# Fitting an antibody to a charged face of Cas2

This site on Cas2, a CRISPR-associated endoribonuclease from Myxococcota, mixes acidic and polar residues with an arginine-rich helix bearing exposed leucine. A binder must cover the greasy surface while compensating polar groups for the water they lose.

Target sequence: MRRHYLVTYDISNDLRLRRVHAIVRDFGQAVQYSVFLARLNEAQRAELRRQLSQVIHHEEDQVLLFDLGLVHGVHEIELPRHEAIGRAIDSDTRRVVVI

Starting antibody Fv: VH: EVQLEQSGAELMKPGASVKISCKATGYTFTKHTIEWIKQRPGHSLEWIGEIDPRDDTTYYNEKVKGKVTFTADASSNTAYMQLSSLTSEDSAVYYCARDHRGLNYWGQGTTLTVSS VL: DIELTQSPATLSVTPGDSVSLSCRASQSIDQLLHWYQQKSHESPRLLIKYASILESGIPSRFSGSGSGTDFTLSINSVETEDFGVYFCQQVLELPITFGGGTKLDIK

The predicted pose of the binder on its target:
Amino acid sequence: MRRHYLVTYDISNDLRLRRVHAIVRDFGQAVQYSVFLARLNEAQRAELRRQLSQVIHHEEDQVLLFDLGLVHGVHEIELPRHEAIGRAIDSDTRRVVVI
Amino acid sequence: EVQLEQSGAELMKPGASVKISCKATGYTFTKHTIEWIKQRPGHSLEWIGEIDPRDDTTYYNEKVKGKVTFTADASSNTAYMQLSSLTSEDSAVYYCARDHRGLNYWGQGTTLTVSS
Amino acid sequence: DIELTQSPATLSVTPGDSVSLSCRASQSIDQLLHWYQQKSHESPRLLIKYASILESGIPSRFSGSGSGTDFTLSINSVETEDFGVYFCQQVLELPITFGGGTKLDIK
């Protein structure tokens, strides 16, 4: 059972920032710079935490995971409840990916 | 106050090796990476690579692989860059810089001249 | 490698003019771009971080904008201390790369 998470981070070093970005993008999609939406079950959330803990400086950096509730919907492409002012969230899951 | 003080200018012959130092004061040395930047006369800034003094992790620009070695000494708060097999293409000003949300403090630069 | 193209190469202005300097990335770098100033015989100085955030101690006449591939550094009412070379830097991917620079000269 997956839940929506908002993952935000503030990393004070560009080397660690690149590492954190690379980790988080494997778990979710960017909606703004350093702000991601992810659909995670408990194992995926635990793995994300483990990978981030290996990279960040625990005194200088911050990563926050906000639980936004259960994933609902037939196709699992649902965005969590939100209001956009200005540019809407651009979801890659809305596109047909030809591989 | 954060300061990065580099070693003085070097005049070297082709084929030699040189080691440039960058002493950091005013902050906890292991909290931030040290970046190394090359600037040849009339050219832009070129990233050589970086070292994380926390765990000695290094990344090098592919262009300098095998020519450059970074080290860091936490007991003296000093980062080092060694250049080997010097050629005239290595003549430049070399900077160290601290990365904290951008390269926010720079050393004064070390001029390296390689001439036969 | 991500290439940064700065234009113009040289910009000649009179103190009091307002100017805009361009930096264009060869691929999207989101907002992961910094701007630096280098005066003659000096080390570079950080001006703008993450495209638009002014570094502490930098005068408010400097501002940055852009996201993706097109970025602009603006200087409202250029002062004599502003002449020098301006560089953009991308920090999305290794190798870290800089633009070729824009020289701001007195007319």

All structures and binding outcomes here are computed rather than measured. Numbering is sequential along each chain, and "the parent" means the best design so far.

## The rim and the central loops

Trial 1. Claim: combining heavy-chain T to F at position 30 with light-chain V to I at position 91 and I to D at position 96 leaves predicted binding about equal. True or false?

Prediction: False; binding is worse. Light-chain V91 rests against target D14, while the other two residues only graze the target. The variant has no reliable pose to explain the loss.

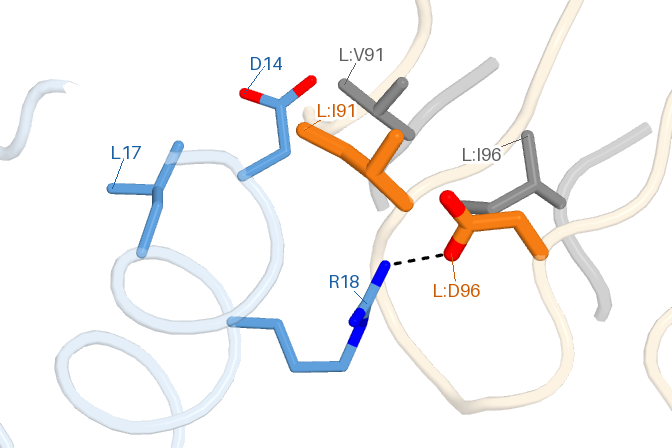
Light-chain V to I at position 91 and I to D at position 96 (old gray, new orange), with target D14, L17 and R18 (blue). Here and below, any dashes link polar atoms that lie close in one sampled model; the text counts only contacts that most of the models share.

Trial 2. Does predicted binding improve with heavy-chain T to K at position 30 and D to L at position 99, plus light-chain Y to M at position 50?

Prediction: No, it declines. Heavy-chain D99 hydrogen-bonds to target N13, and light-chain Y50 to target D14. Losing these polar groups may matter, but the variant's placement is uncertain.

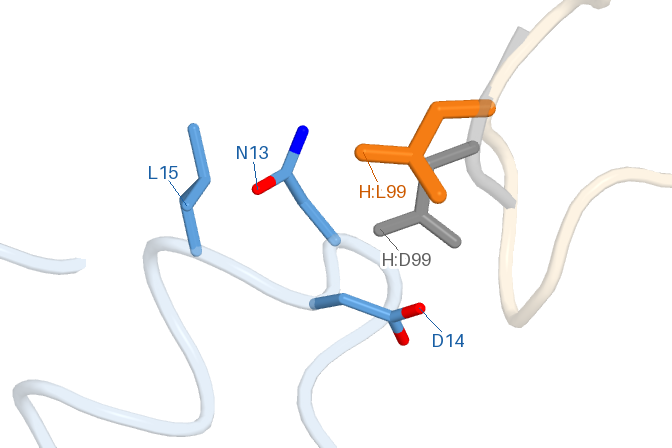
Heavy-chain D to L at position 99, with target N13, D14 and L15.

Trial 3. True or false: heavy-chain H to N at position 100 strengthens predicted binding.

Prediction: False; binding weakens. The histidine only brushes target S12, and no dependable pose emerges, so contacts leave this unexplained.

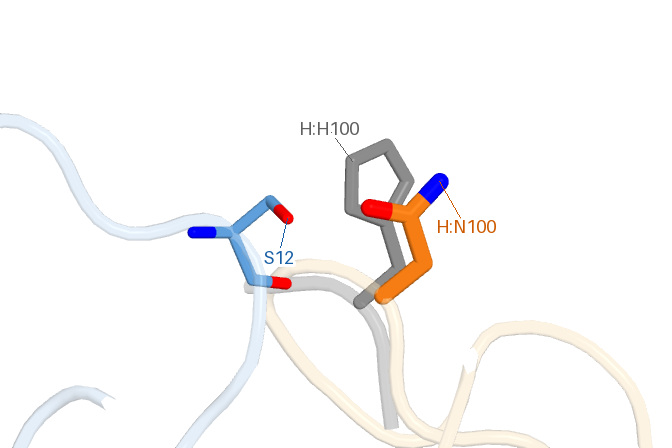
Heavy-chain H to N at position 100, with target S12.

Trial 4. Claim: light-chain V to A at position 91 roughly matches the parent's predicted binding. True or false?

Prediction: False; the variant binds worse. Its pose is unsettled, but alanine may be too short to preserve valine's packing against target D14.

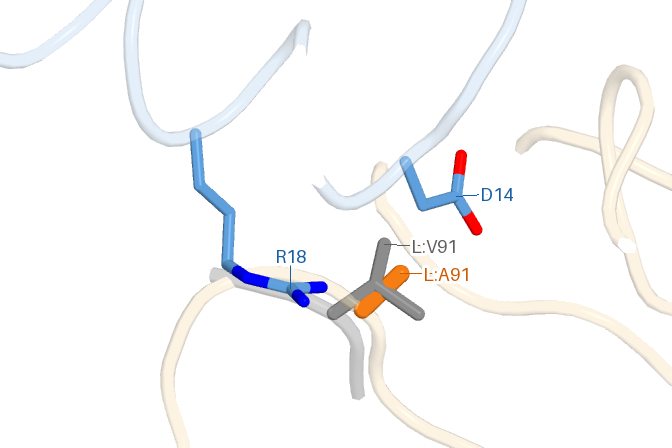
Light-chain V to A at position 91, with target D14 and R18.

## The heavy chain around the arginine-rich helix

Trial 5. Does heavy-chain R to Y at position 54 improve predicted binding?

Prediction: No, it declines. Although near the like charges of target R16 and R19, the arginine hydrogen-bonds to the backbone of target V55 and I56. Those bonds may outweigh the repulsion; tyrosine cannot be placed reliably.

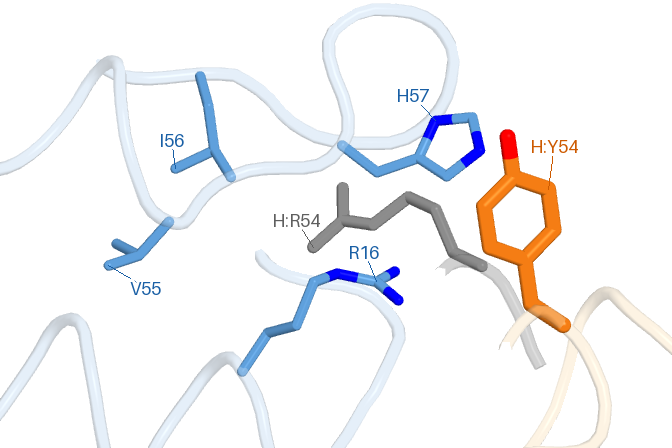
Heavy-chain R to Y at position 54, with target R16, V55 and I56.

Trial 6. True or false: heavy-chain D to Y at position 52 strengthens predicted binding.

Prediction: True, binding improves greatly. Aspartate has no steady target partner, whereas tyrosine lies against target L15 and R16 and hydrogen-bonds to the latter. A ring tipped with a hydroxyl plausibly suits this partly greasy, partly charged patch. Heavy-chain D55 also gains a salt bridge, and heavy-chain T57 a hydrogen bond, with target R19. This becomes the parent.

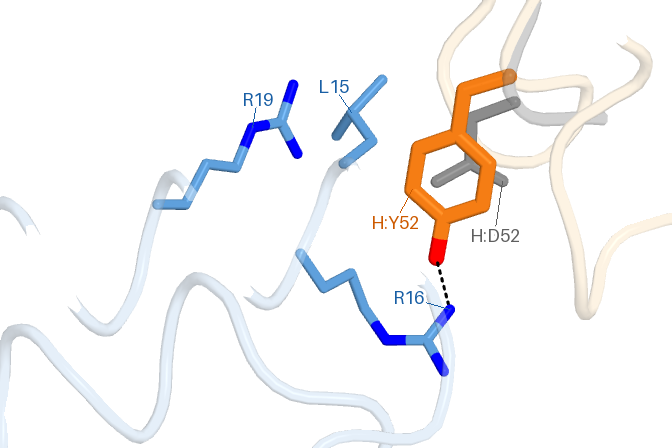
Heavy-chain D to Y at position 52, with target L15, R16 and R19.

Trial 7. Claim: heavy-chain R to Q at position 101 leaves predicted binding about equal. True or false?

Prediction: False; binding is worse. Glutamine keeps the contacts with target S12 and reaches the backbone of target I11, but the salt bridge to target D10 becomes a hydrogen bond. Positive charge probably matters here.

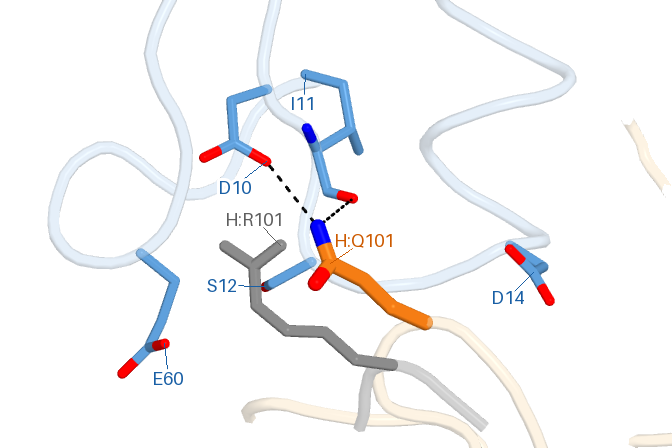
Heavy-chain R to Q at position 101, with target D10, I11 and S12.

Trial 8. Does heavy-chain T to I at position 33 improve predicted binding?

Prediction: No, it falls sharply. Threonine hydrogen-bonds to target N13 while touching target L15. Isoleucine lacks the hydroxyl, a possible cause, though the variant has no trustworthy pose.

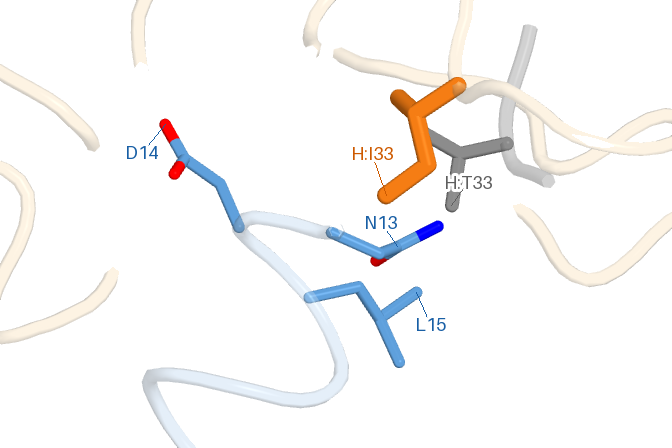
Heavy-chain T to I at position 33, with target N13, D14 and L15.

Trial 9. True or false: heavy-chain H to Q at position 32 strengthens predicted binding.

Prediction: True, binding improves. Histidine merely skims the target, while glutamine hydrogen-bonds to target N13, perhaps because its flexible amide aligns more easily. The replacement is carried forward.

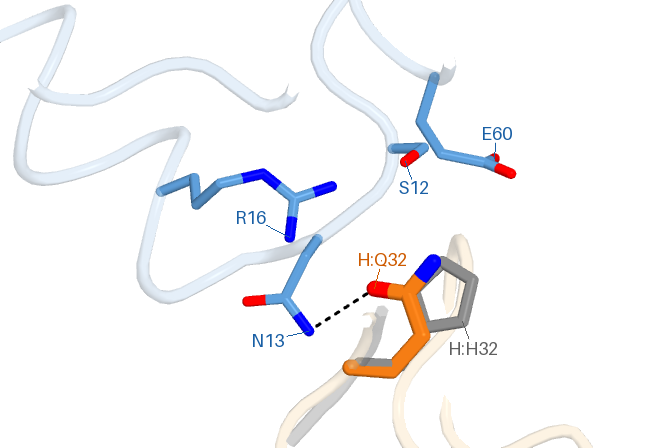
Heavy-chain H to Q at position 32, with target S12, N13, R16 and E60.

Trial 10. Claim: heavy-chain T to V at position 33 roughly matches the parent's predicted binding. True or false?

Prediction: False; the variant binds far worse. Similarly sized valine still touches target L15, but target N13 loses hydrogen bonds from both this position and heavy-chain D99. As with isoleucine, the missing hydroxyl seems responsible.

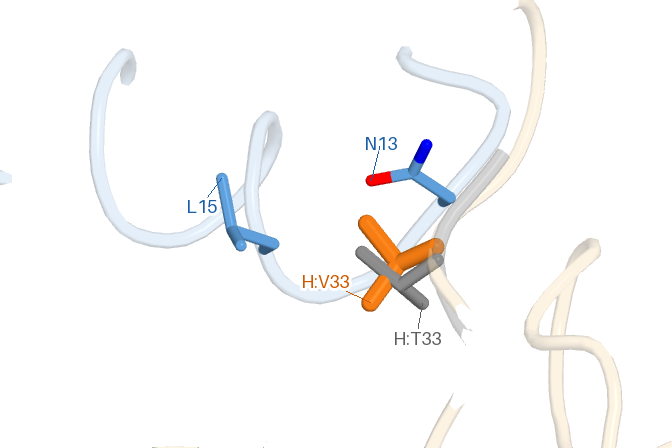
Heavy-chain T to V at position 33, with target N13 and L15.

## The third heavy-chain loop and its surroundings

Trial 11. Does predicted binding improve with heavy-chain R to Y at position 54, Y to V at position 59 and D to R at position 99?

Prediction: No, it drops steeply. The original residues contact target I56, L15 and the N13–D14 pair, respectively. Without a credible pose, no single replacement can be blamed.

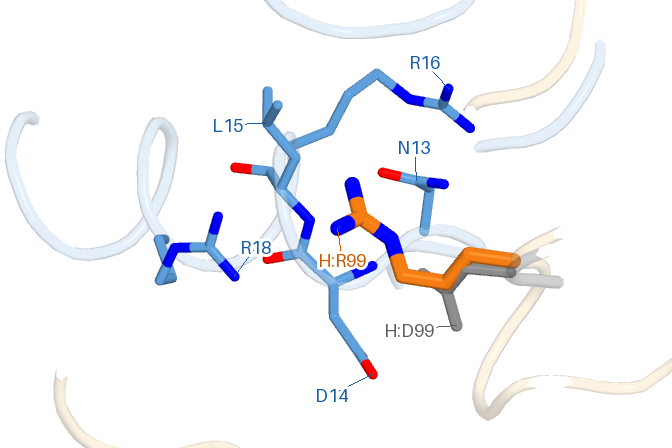
Heavy-chain D to R at position 99, overlaid on the parent's pose near target N13 and D14.

Trial 12. True or false: heavy-chain R to K at position 54 and G to Y at position 102, plus light-chain I to W at position 96, strengthen predicted binding.

Prediction: False; binding gets much weaker. The arginine bonds to the backbone of target I56, while the glycine and isoleucine skirt target D14 and R18. Two new rings might crowd the interface, but their placement is unresolved.

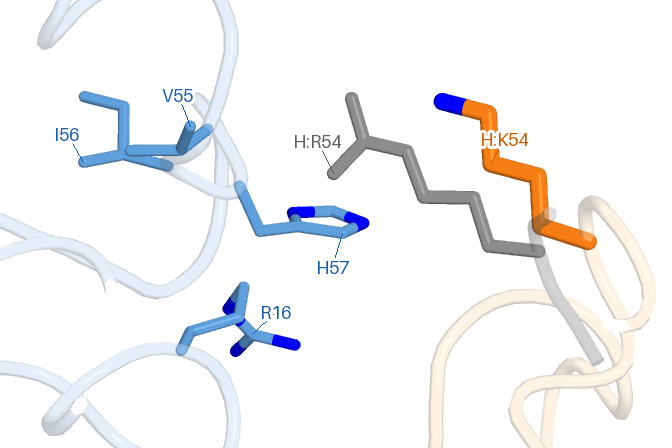
Heavy-chain R to K at position 54, overlaid on the parent's pose near target R16 and I56.

Trial 13. Claim: heavy-chain D to A at position 99 and R to K at position 101, plus light-chain I to L at position 96, leave predicted binding about equal. True or false?

Prediction: False; binding is better, in a shifted pose. Alanine gives up hydrogen bonds but still touches target D14, possibly relieving repulsion between two acids. Lysine keeps the salt bridge to target D10 and bonds through its backbone to target D14. Leucine, like isoleucine, hardly reaches target R18. All three are kept, their separate contributions unknown.

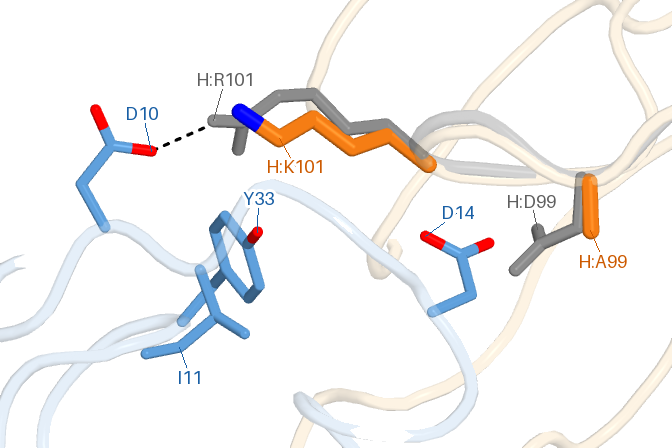
Heavy-chain R to K at position 101 and D to A at position 99, with the parent overlaid, near target D10 and D14.

Trial 14. Does predicted binding improve with heavy-chain A to N at position 99 and H to Y at position 100, plus light-chain S to Y at position 28?

Prediction: No, it declines. The pose shifts and asparagine bonds to target N13 and D14, but histidine's bond to the backbone of target S12 disappears, as does serine's backbone bond to target R25. The losses may outweigh the gains.

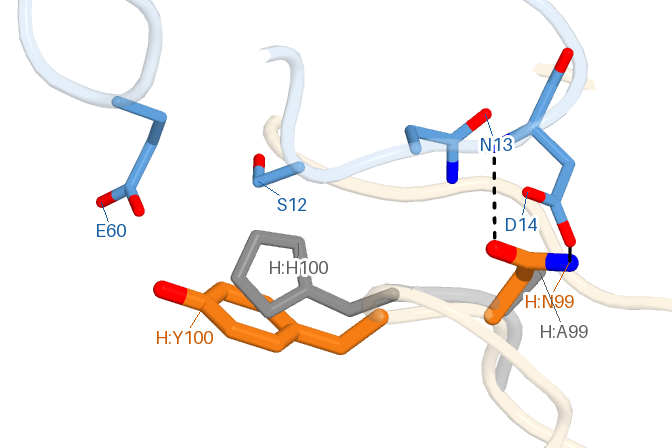
Heavy-chain A to N at position 99 and H to Y at position 100, with the parent overlaid, near target S12, N13 and D14.

## Across both chains' footprint

Trial 15. True or false: heavy-chain K to S at position 31, plus light-chain I to Y at position 29 and Y to I at position 50, strengthens predicted binding.

Prediction: False; binding weakens greatly. The backbone bond from heavy-chain position 31 moves from target N13 to R16. Light-chain Y29 finds no steady partner, while light-chain I50 still touches target Y33. The whole pose shifts, obscuring the cause.

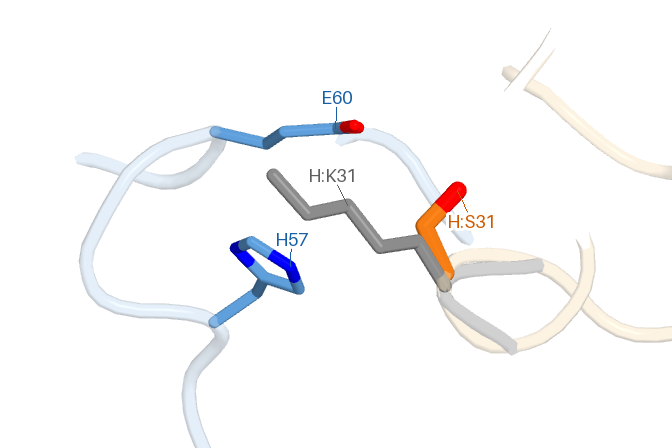
Heavy-chain K to S at position 31, with the parent overlaid, near target H57 and E60.

Trial 16. Claim: heavy-chain T to W at position 57 roughly matches the parent's predicted binding. True or false?

Prediction: False; the variant binds far worse. Tryptophan presses against target L15, which threonine only grazes, but its bulk may displace the binder: heavy-chain K31 and Y52 lose contacts with target N13.

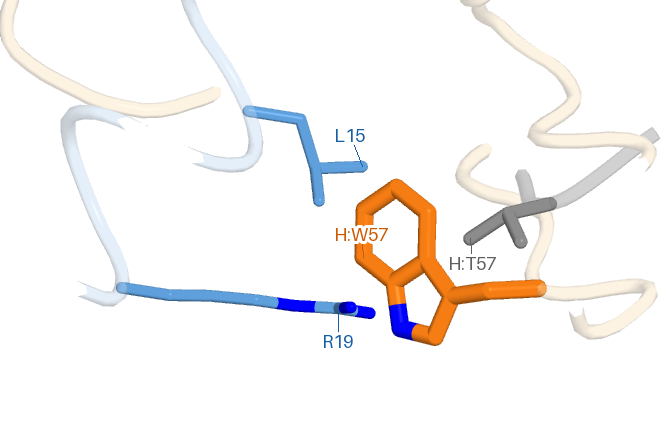
Heavy-chain T to W at position 57, with target L15 and R19.

Trial 17. Does heavy-chain G to K at position 102 improve predicted binding?

Prediction: No, it falls sharply. Glycine's backbone hydrogen-bonds to target D14, whereas lysine, despite its complementary charge, makes no lasting contact. The loop may need glycine's small size or flexibility.

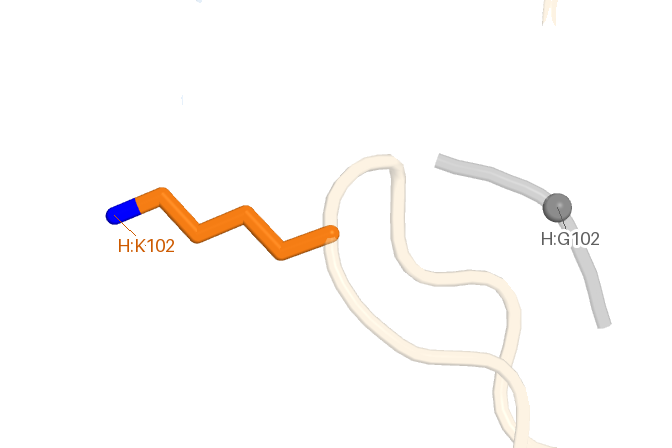
Heavy-chain G to K at position 102, with the parent overlaid.

Trial 18. True or false: light-chain D to T at position 30 strengthens predicted binding.

Prediction: False; binding gets much weaker. Aspartate forms a salt bridge with target R25 and a hydrogen bond with target H21. Neutral threonine only brushes target Y33 in a shifted pose, suggesting that the acid anchors this edge.

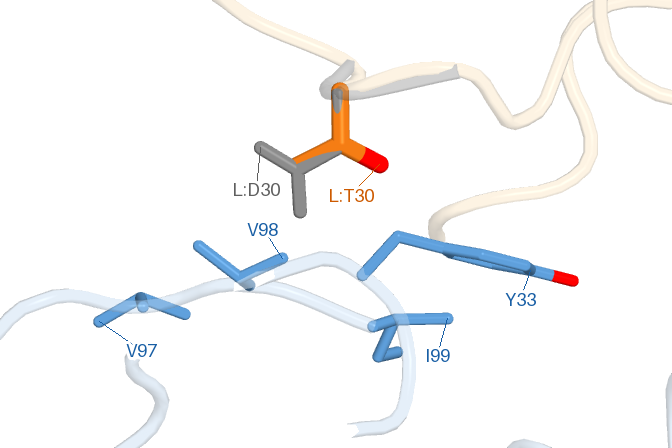
Light-chain D to T at position 30, with the parent overlaid, near target Y33 and V97–I99.

## What the target wants

The best design comes from trial 13 and is predicted to bind far better than the start. It carries heavy-chain Q32, Y52, A99 and K101, plus light-chain L96.

Final sequence: VH: EVQLEQSGAELMKPGASVKISCKATGYTFTKQTIEWIKQRPGHSLEWIGEIYPRDDTTYYNEKVKGKVTFTADASSNTAYMQLSSLTSEDSAVYYCARAHKGLNYWGQGTTLTVSS VL: DIELTQSPATLSVTPGDSVSLSCRASQSIDQLLHWYQQKSHESPRLLIKYASILESGIPSRFSGSGSGTDFTLSINSVETEDFGVYFCQQVLELPLTFGGGTKLDIK

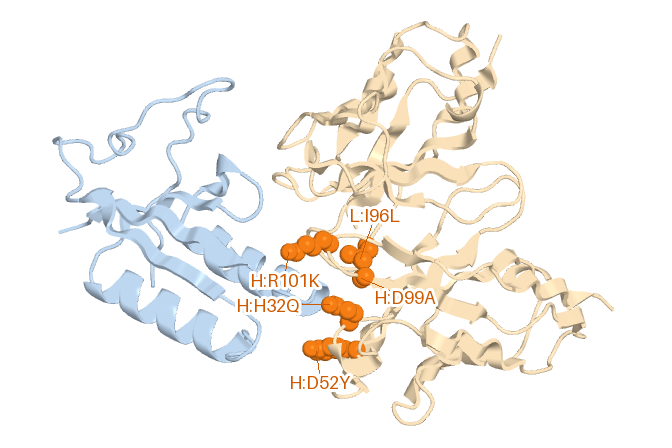
The final complex, with the target pale blue, the binder pale orange and changed side chains as orange spheres.

On the heavy chain, the predictions favor tyrosine at 52 against target L15 and R16, glutamine at 32 beside target S12 and N13, and a positive charge at 101 facing target D10. They also favor threonine at 33, although its bond to target N13 is absent from the final pose. Small, neutral alanine at 99 is supported only in combination.

On the light chain, they favor an acid at 30 facing target H21 and R25, and valine over alanine at 91.

They argue against purely greasy side chains at heavy-chain 33, great bulk at heavy-chain 57, and giving up heavy-chain R54, H100 or G102. An added contact appears to help only when the surrounding polar network can accommodate it.